A lone arginine sits just behind three acidic residues in a row, on an exposed loop of the DUF3168 domain-containing protein from Hyphomicrobiales. Any binder that lands here has to deal with both charges at once. Near that loop lie a few tyrosines on strands, and a second loop that mixes acids with a valine, a glycine and an isoleucine.

The target: MSAPSHELVGLATARLRTYAPLTALIGANRVFLRVPDEERPPYVAMGEAVTRRSDVTCRRSTTVDLTVHAYSISSNSLQDVRAIADAVATALHDYPLALPTKRLVTLEHHGERVFYDVDGITGHAVVDFAAIIETP

The starting binder, a 65-residue minibinder: DLDRLSDEQIRRRYRRLQRVFDDYYANGGDMSPADFRRYFPYPPPTRGYMERIFRALERRVRELA

Predicted complex (target, then binder):
């Protein structure tokens, strides 16, 4: 029986890989679970999925906080990475992922942060989601 | 894209990455992804990519000397 976070990450990754507005911005095969060591932007990397147990409060539900990261090099602005973050948010917000052994109750975009990374040239976006998942 | 940075920005960025890569090389070029991540407030680009940027900054600092 798979953990809720594992099923969520797998299906979210597949959704992002097939979402045309996103792949138009970053190219095909640029959504990574594990980024190749010398990969150059632009790309999307799946971030941590933090599980909070909710079994005490209701019907064996679990809350999963999912973070998705985008990286891009823009000439003079963060606009490219903002566009990638918007596409990621749109792809997943309220999207009905069909989890194999669990039931997805909600999947909501909760916000993002966009900034230059420590090198001063790589644009970075952190896109936050919260999912509520029930075990039947 | 280093060309858009001033000489002082190049030196500042170099110093920030120097601490990370000095520790990396002191460990024989072996640092787990988790240990590398600890130098950053958010998950960074990959070590290999950041090392390439670090070496480019190093070249520019040497040219400024």

The arginine is R40, behind D37, E38 and E39; the second loop runs from D117 to T122. Every structure and every binding outcome below is the output of a structure prediction model, not a laboratory measurement, so whether any of these designs really binds is unknown.

In the starting model, the binder's Y49 lies on the target's R40 and P41, its R52 pairs with E38, and its R47 pairs with D37. Its L2 and L5 touch I121, and Y42 reaches R113, F115 and V126. Each round changes the current lead, and you can guess the answer before reading on.

Do R4F, V20K and R38E together strengthen or weaken the complex with the target? In the starting design, R4 sits in the loop before helix 1, and its side chain hydrogen-bonds to the backbone of the target's G120. V20, on helix 1, and R38, on helix 2, have no steady target contact. The prediction is that the trio weakens the complex, by a large margin, so the start remains the current lead. The model finds no reliable placement for the variant, so there are no new contacts to read. R4's hydrogen bond is one thing phenylalanine cannot replace, but three changes at once leave the cause open.

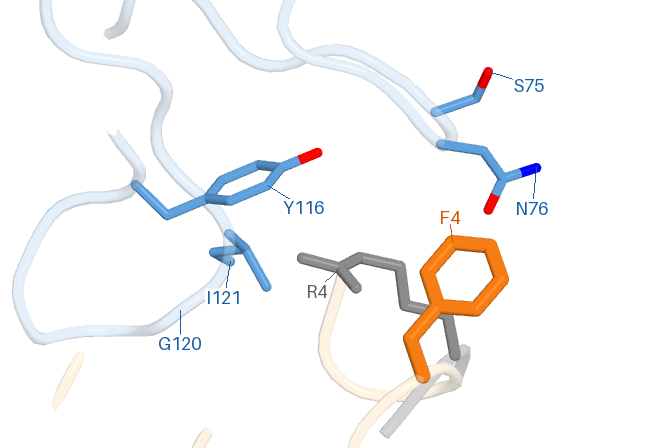
R4F near the target's S75, Y116, G120 and I121, with the old side chain in gray, the new one in orange and the target's residues in blue. In every panel, a dashed line is a polar contact in that particular model; some don't hold up in repeat predictions, and the text doesn't count them.

What is the impact of P43Q, P45Q and Y49I on the binding strength of this binder? P43 touches the target's H69, and its backbone hydrogen-bonds to Y71. P45 rests on Y71 and D117. Y49, on helix 3, covers R40 and P41 and hydrogen-bonds to T122. Predicted binding strength decreases sharply, and the lead stays put. Again no trustworthy pose emerges. Isoleucine has neither the ring nor the hydroxyl of tyrosine, and glutamine is more polar than proline, so lost packing is a fair guess, though not one we can pin on a single change.

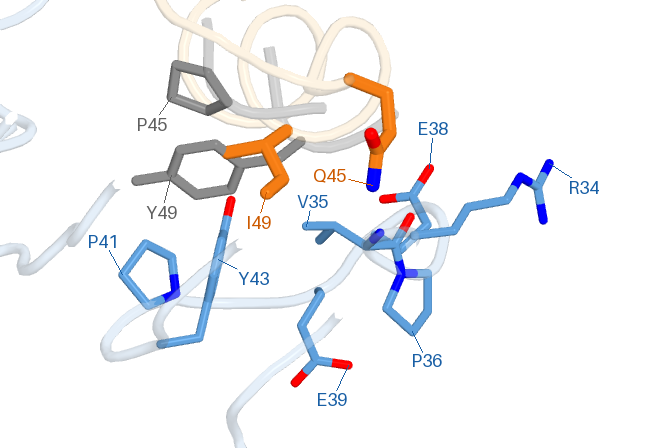
Y49I and P45Q beside the target's V35, P36, E38, E39 and P41.

For binding to the target, is the D7P variant an upgrade or a downgrade? D7 sits at the beginning of helix 1 and has no steady contact with the target. The model calls it an upgrade, a clear one, and D7P becomes the current lead. P7 touches nothing on the target either. Elsewhere, the binder's V20 now meets V118 and R37 hydrogen-bonds to Y71, while Y49 loses its bond to T122. Proline is stiff and generally tolerated in a helix's first turn, so a steadier binder is possible, but the contacts don't prove it.

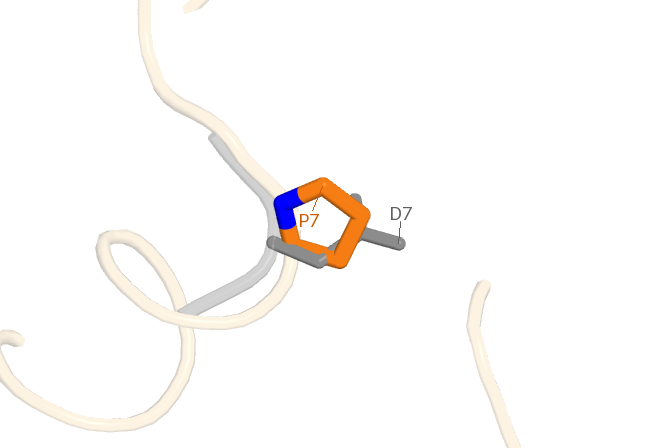
D7P at the start of the binder's helix 1, with no target residue close enough to draw.

How is binding affected by V20K, this time alone? In the new lead, V20 packs against the target's V118. The predicted effect is strongly negative, and the D7P design remains the lead. No dependable pose comes back, so the lysine's contacts are unknown. The likely trouble is a charged side chain where a small greasy one had been touching another valine.

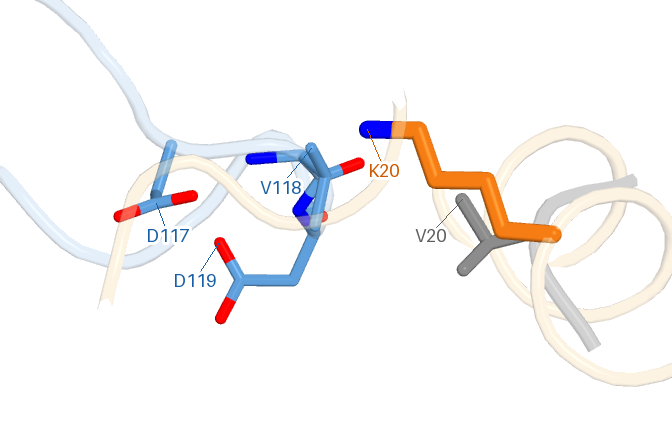
V20K facing the target's D117, V118 and D119.

Does the M31F variant lose affinity for the target? M31 is in the loop between helices 1 and 2, clear of the target. Yes, some affinity is predicted to be lost, and the lead is unchanged. F31 makes no target contact either. Around it, V20 lets go of V118 and R37 loses its bond to Y71, while Y49 regains T122. The contacts record these shifts without explaining why a distant loop residue should cause them.

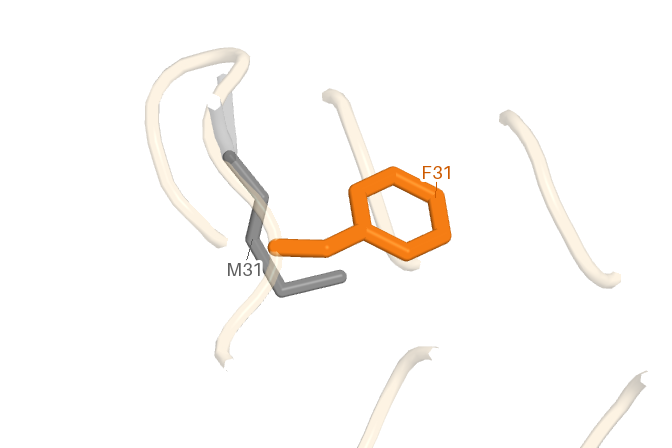
M31F in the binder's loop, with no target residue near enough to show.

After R4V, R13Q and F40L, does the binder bind the target more or less avidly? In the lead, R4 has no steady contact, R13 on helix 1 packs on I121, and F40 packs on V118. Much less avidly, the model predicts, so the lead holds. No placement is reliable enough to show what the new residues do. Swapping F40 for leucine gives up an aromatic ring against V118, which may matter, but the trio can't be untangled.

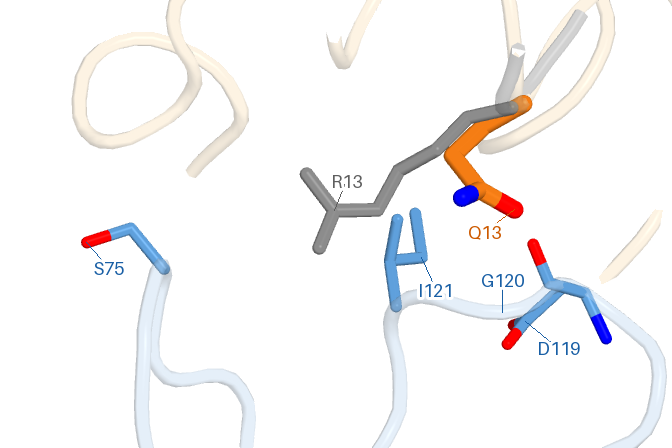
R13Q near the target's S75, D119, G120 and I121.

Does R13N strengthen or weaken the complex with the target? R13 starts out packed on the target's I121. It is predicted to do neither, and a tie doesn't replace the lead. N13 settles on D119 instead and hydrogen-bonds to that residue's backbone. L2 and L5 pick up I121, while V20 loses V118 and R37 trades Y71 for a salt bridge with the target's E48. Gains and losses seem to cancel, so a short polar side chain looks tolerable here.

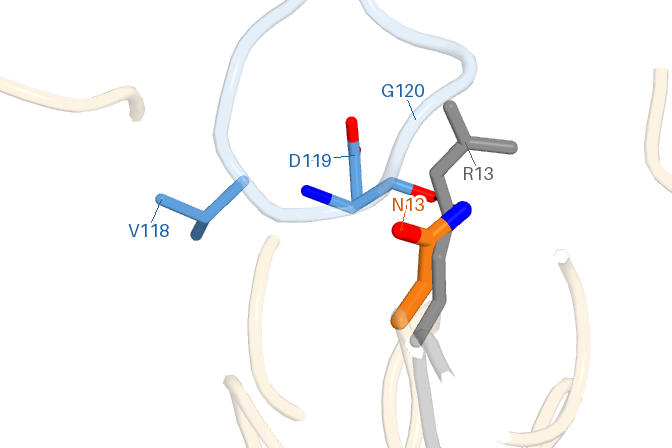
R13N by the target's V118, D119 and G120.

What do R37F, G48Y and R52H do to the binding strength of this binder? R37, on helix 2, hydrogen-bonds to Y71. G48 makes backbone hydrogen bonds to D37, and R52 forms a salt bridge with E38, though it also sits near the like-charged R40. Binding strength is predicted to fall steeply, and the lead survives. The model offers no firm pose. Phenylalanine can't keep R37's side-chain hydrogen bond, and histidine is a weaker match for an acid than arginine, yet the share of each change is unknown.

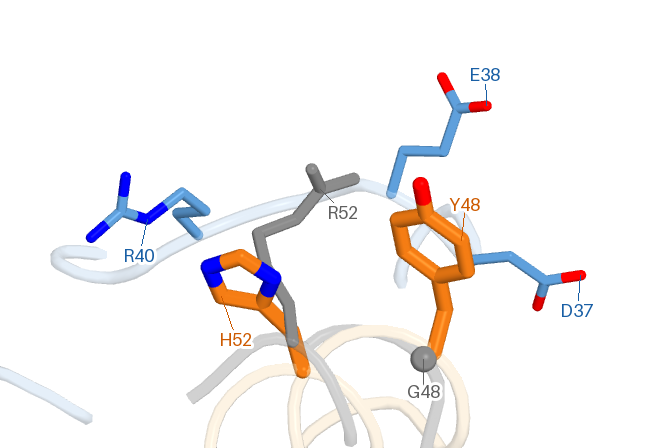
G48Y and R52H alongside the target's D37, E38 and R40.

Is the variant with R38E, M50L and A56E an upgrade or a downgrade for binding to the target? M50, on helix 3, packs on V118 and D119. R38 and A56 have no steady target contact. It's a predicted upgrade, a clear one, and all three changes carry forward into the new lead. L50 keeps D119 but drops V118, and the two glutamates stay off the target. R16 now hydrogen-bonds to the backbone of D117, and T46 moves its bond from the backbone of D37 to that of E38. Leucine keeps position 50 greasy, but the contacts don't show which change helps.

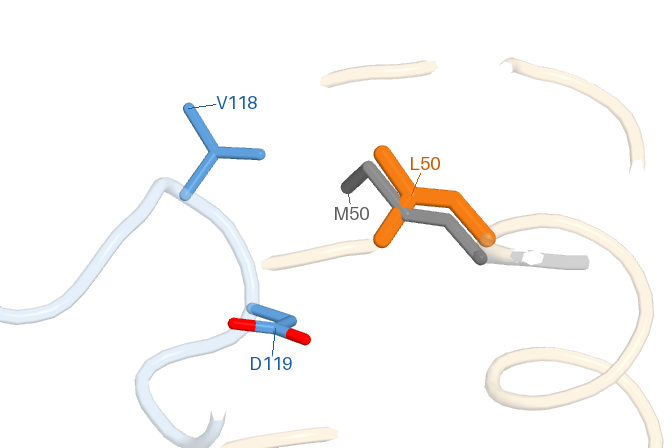
M50L against the target's V118 and D119.

How do R4T, R16L and Y49E affect binding? In this lead, R4 packs on and hydrogen-bonds to S75. R16 packs on V118 and hydrogen-bonds to the backbones of D117 and V118. Y49 lies across E38, E39, R40 and P41. The predicted answer is negatively, and by a lot, so the lead stays. No pose can be trusted. Placing a glutamate beside E38 and E39 probably invites repulsion, and leucine can't make R16's side-chain hydrogen bonds; either could contribute.

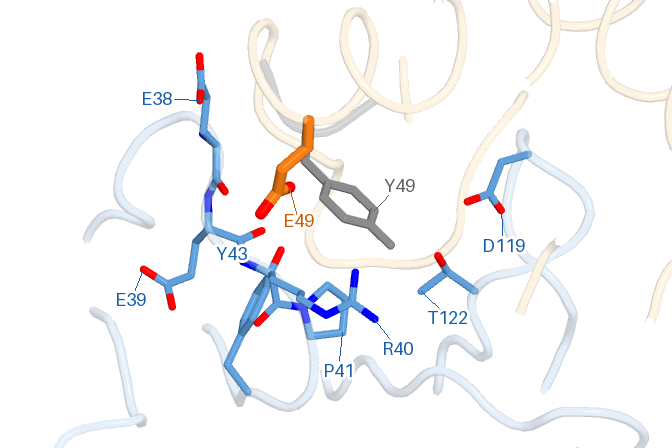
Y49E among the target's E38, E39, R40 and P41.

Does the variant with R4F alone lose affinity for the target? R4 still packs on and hydrogen-bonds to S75. No, it is predicted to gain affinity, clearly, and it becomes the current lead. F4 packs on I73 and S75, while L2, L5 and L57 all now reach I121. An aromatic ring probably suits I73 better than a charged side chain does. The same change sat in the opening trio that fared so badly, so its company, or the older background, matters.

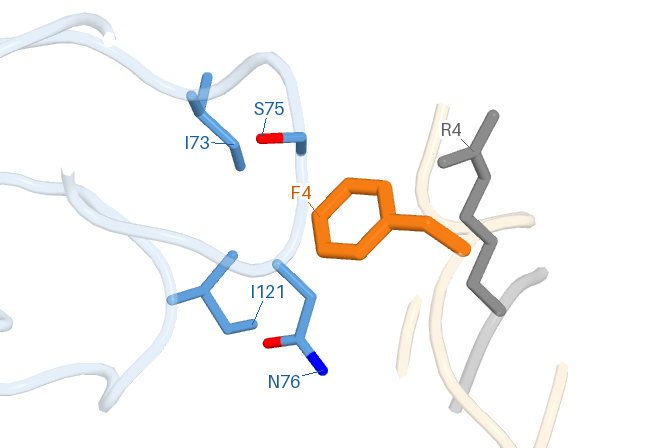
R4F over the target's I73, S75, N76 and I121.

After V20K in this improved lead, does the binder bind the target more or less avidly? V20 again packs on V118. Far less avidly, by prediction, and the lead is kept. This time there is a pose to inspect: K20 still touches V118, but R16 loses its bonds to the backbones of D117 and V118, and R37 loses Y71. Touching is evidently not enough; a charge against a greasy valine is the likely problem.

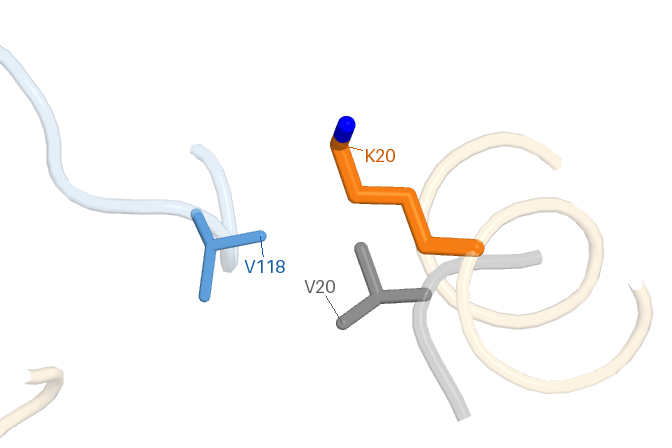
V20K against the target's V118.

Does L50Q strengthen or weaken the complex with the target? L50 packs on D119. The model has it weakening the complex greatly, so L50 stays in the lead. Q50 hydrogen-bonds to D119, yet R16 loses its backbone partners and V20 loses V118. One new polar bond probably doesn't repay the greasy surface given up.

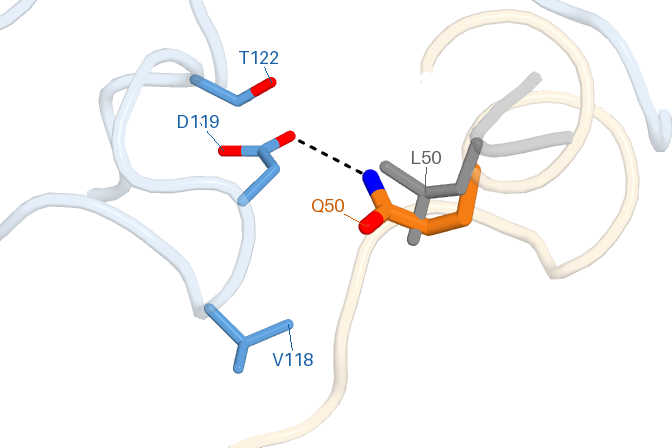
L50Q next to the target's V118, D119 and T122.

What is the impact of M31F on binding strength, now that the lead has changed? M31 still has no target contact. Binding strength is predicted to decrease, and by more than it did in the earlier background; the lead stands. F31 doesn't reach the target. F4 gains S74 and I121, but R16 loses D117, R37 loses Y71 and P45 loses T122. The contacts leave the size of the drop unexplained.

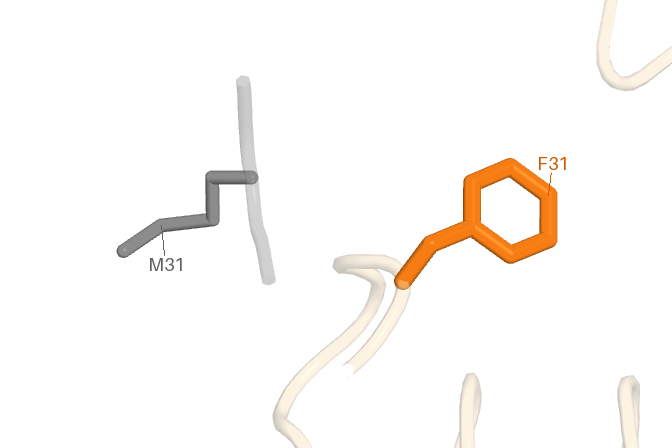
M31F in the newer background, with no target residue close by.

Is the F21M variant an upgrade or a downgrade for binding to the target? F21 is on helix 1 and doesn't touch the target. It's a predicted downgrade, and a big one, so the lead is untouched. M21 makes no target contact either, while R16 loses D117 and R37 loses Y71. Losing an aromatic ring may loosen the binder's own packing, but that is only an inference.

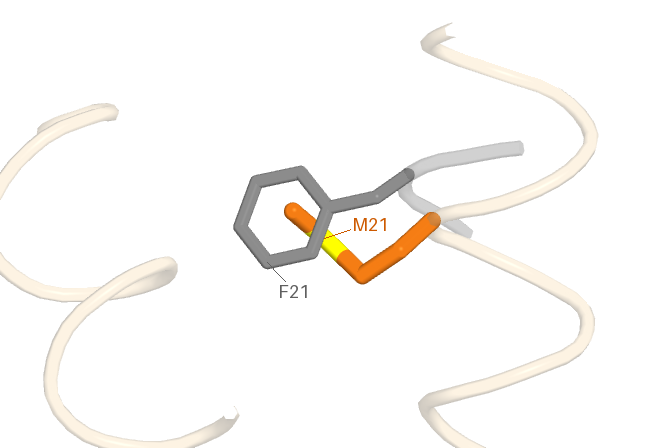
F21M on the binder's helix 1, with no target residue within drawing distance.

How's binding affected by R12E, R37A and R47I? R12 touches nothing on the target, R37 hydrogen-bonds to Y71, and R47 only grazes D37. Very negatively, according to the model, and the lead is retained. A37 makes no steady contact, I47 still just grazes D37, and E12 remains clear of the target. R16 and V20 lose their contacts with V118 as well. Alanine can't replace R37's hydrogen bond, which may be part of the cost, but the three changes arrive together.

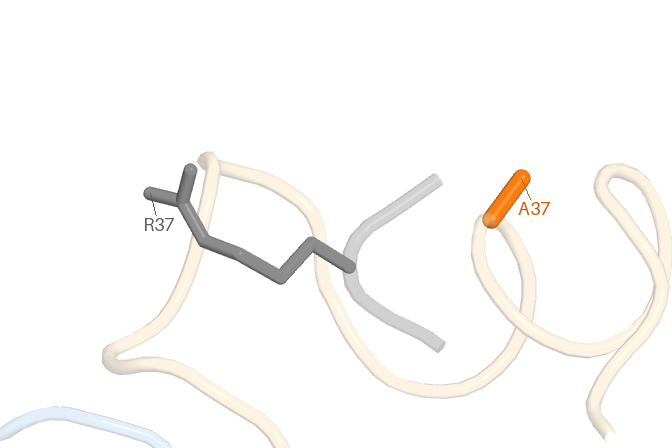
R37A on the binder's helix 2, with no target residue near enough to draw.

The overall best is therefore the lead set by R4F, which also carries D7P, R38E, M50L and A56E. It is predicted to bind far better than the starting design.

The final design: DLDFLSPEQIRRRYRRLQRVFDDYYANGGDMSPADFREYFPYPPPTRGYLERIFRELERRVRELA

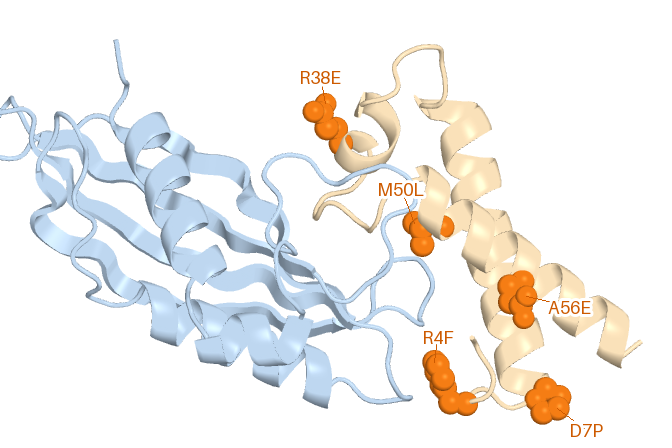
The whole final complex, with the target in pale blue, the binder in pale orange and the side chains that differ from the start as orange spheres.

So what does this target want from a binder? The predictions favor greasy side chains around the second loop: valine at 20 against V118, leucine at 50 against D119, and L2, L5 and L57 around I121. Lysine at 20 and glutamine at 50 are the clearest things to avoid, since each does badly alone. At position 4, phenylalanine over I73 and S75 is favored in the later background.

Around these sit the polar contacts of the final model: R16 to the backbones of D117 and V118, R37 to Y71, and R52 to the acid E38. Keeping them looks sensible, though changes at these positions were only tried in groups. The same doubt covers Y49 over R40 and P41, the prolines at 43 and 45, G48 and F40. Position 13 is more forgiving, at least of asparagine.

Finally, the predictions favor leaving M31 and F21 alone, although neither touches the target. A residue can matter to the modelled complex without being at the interface.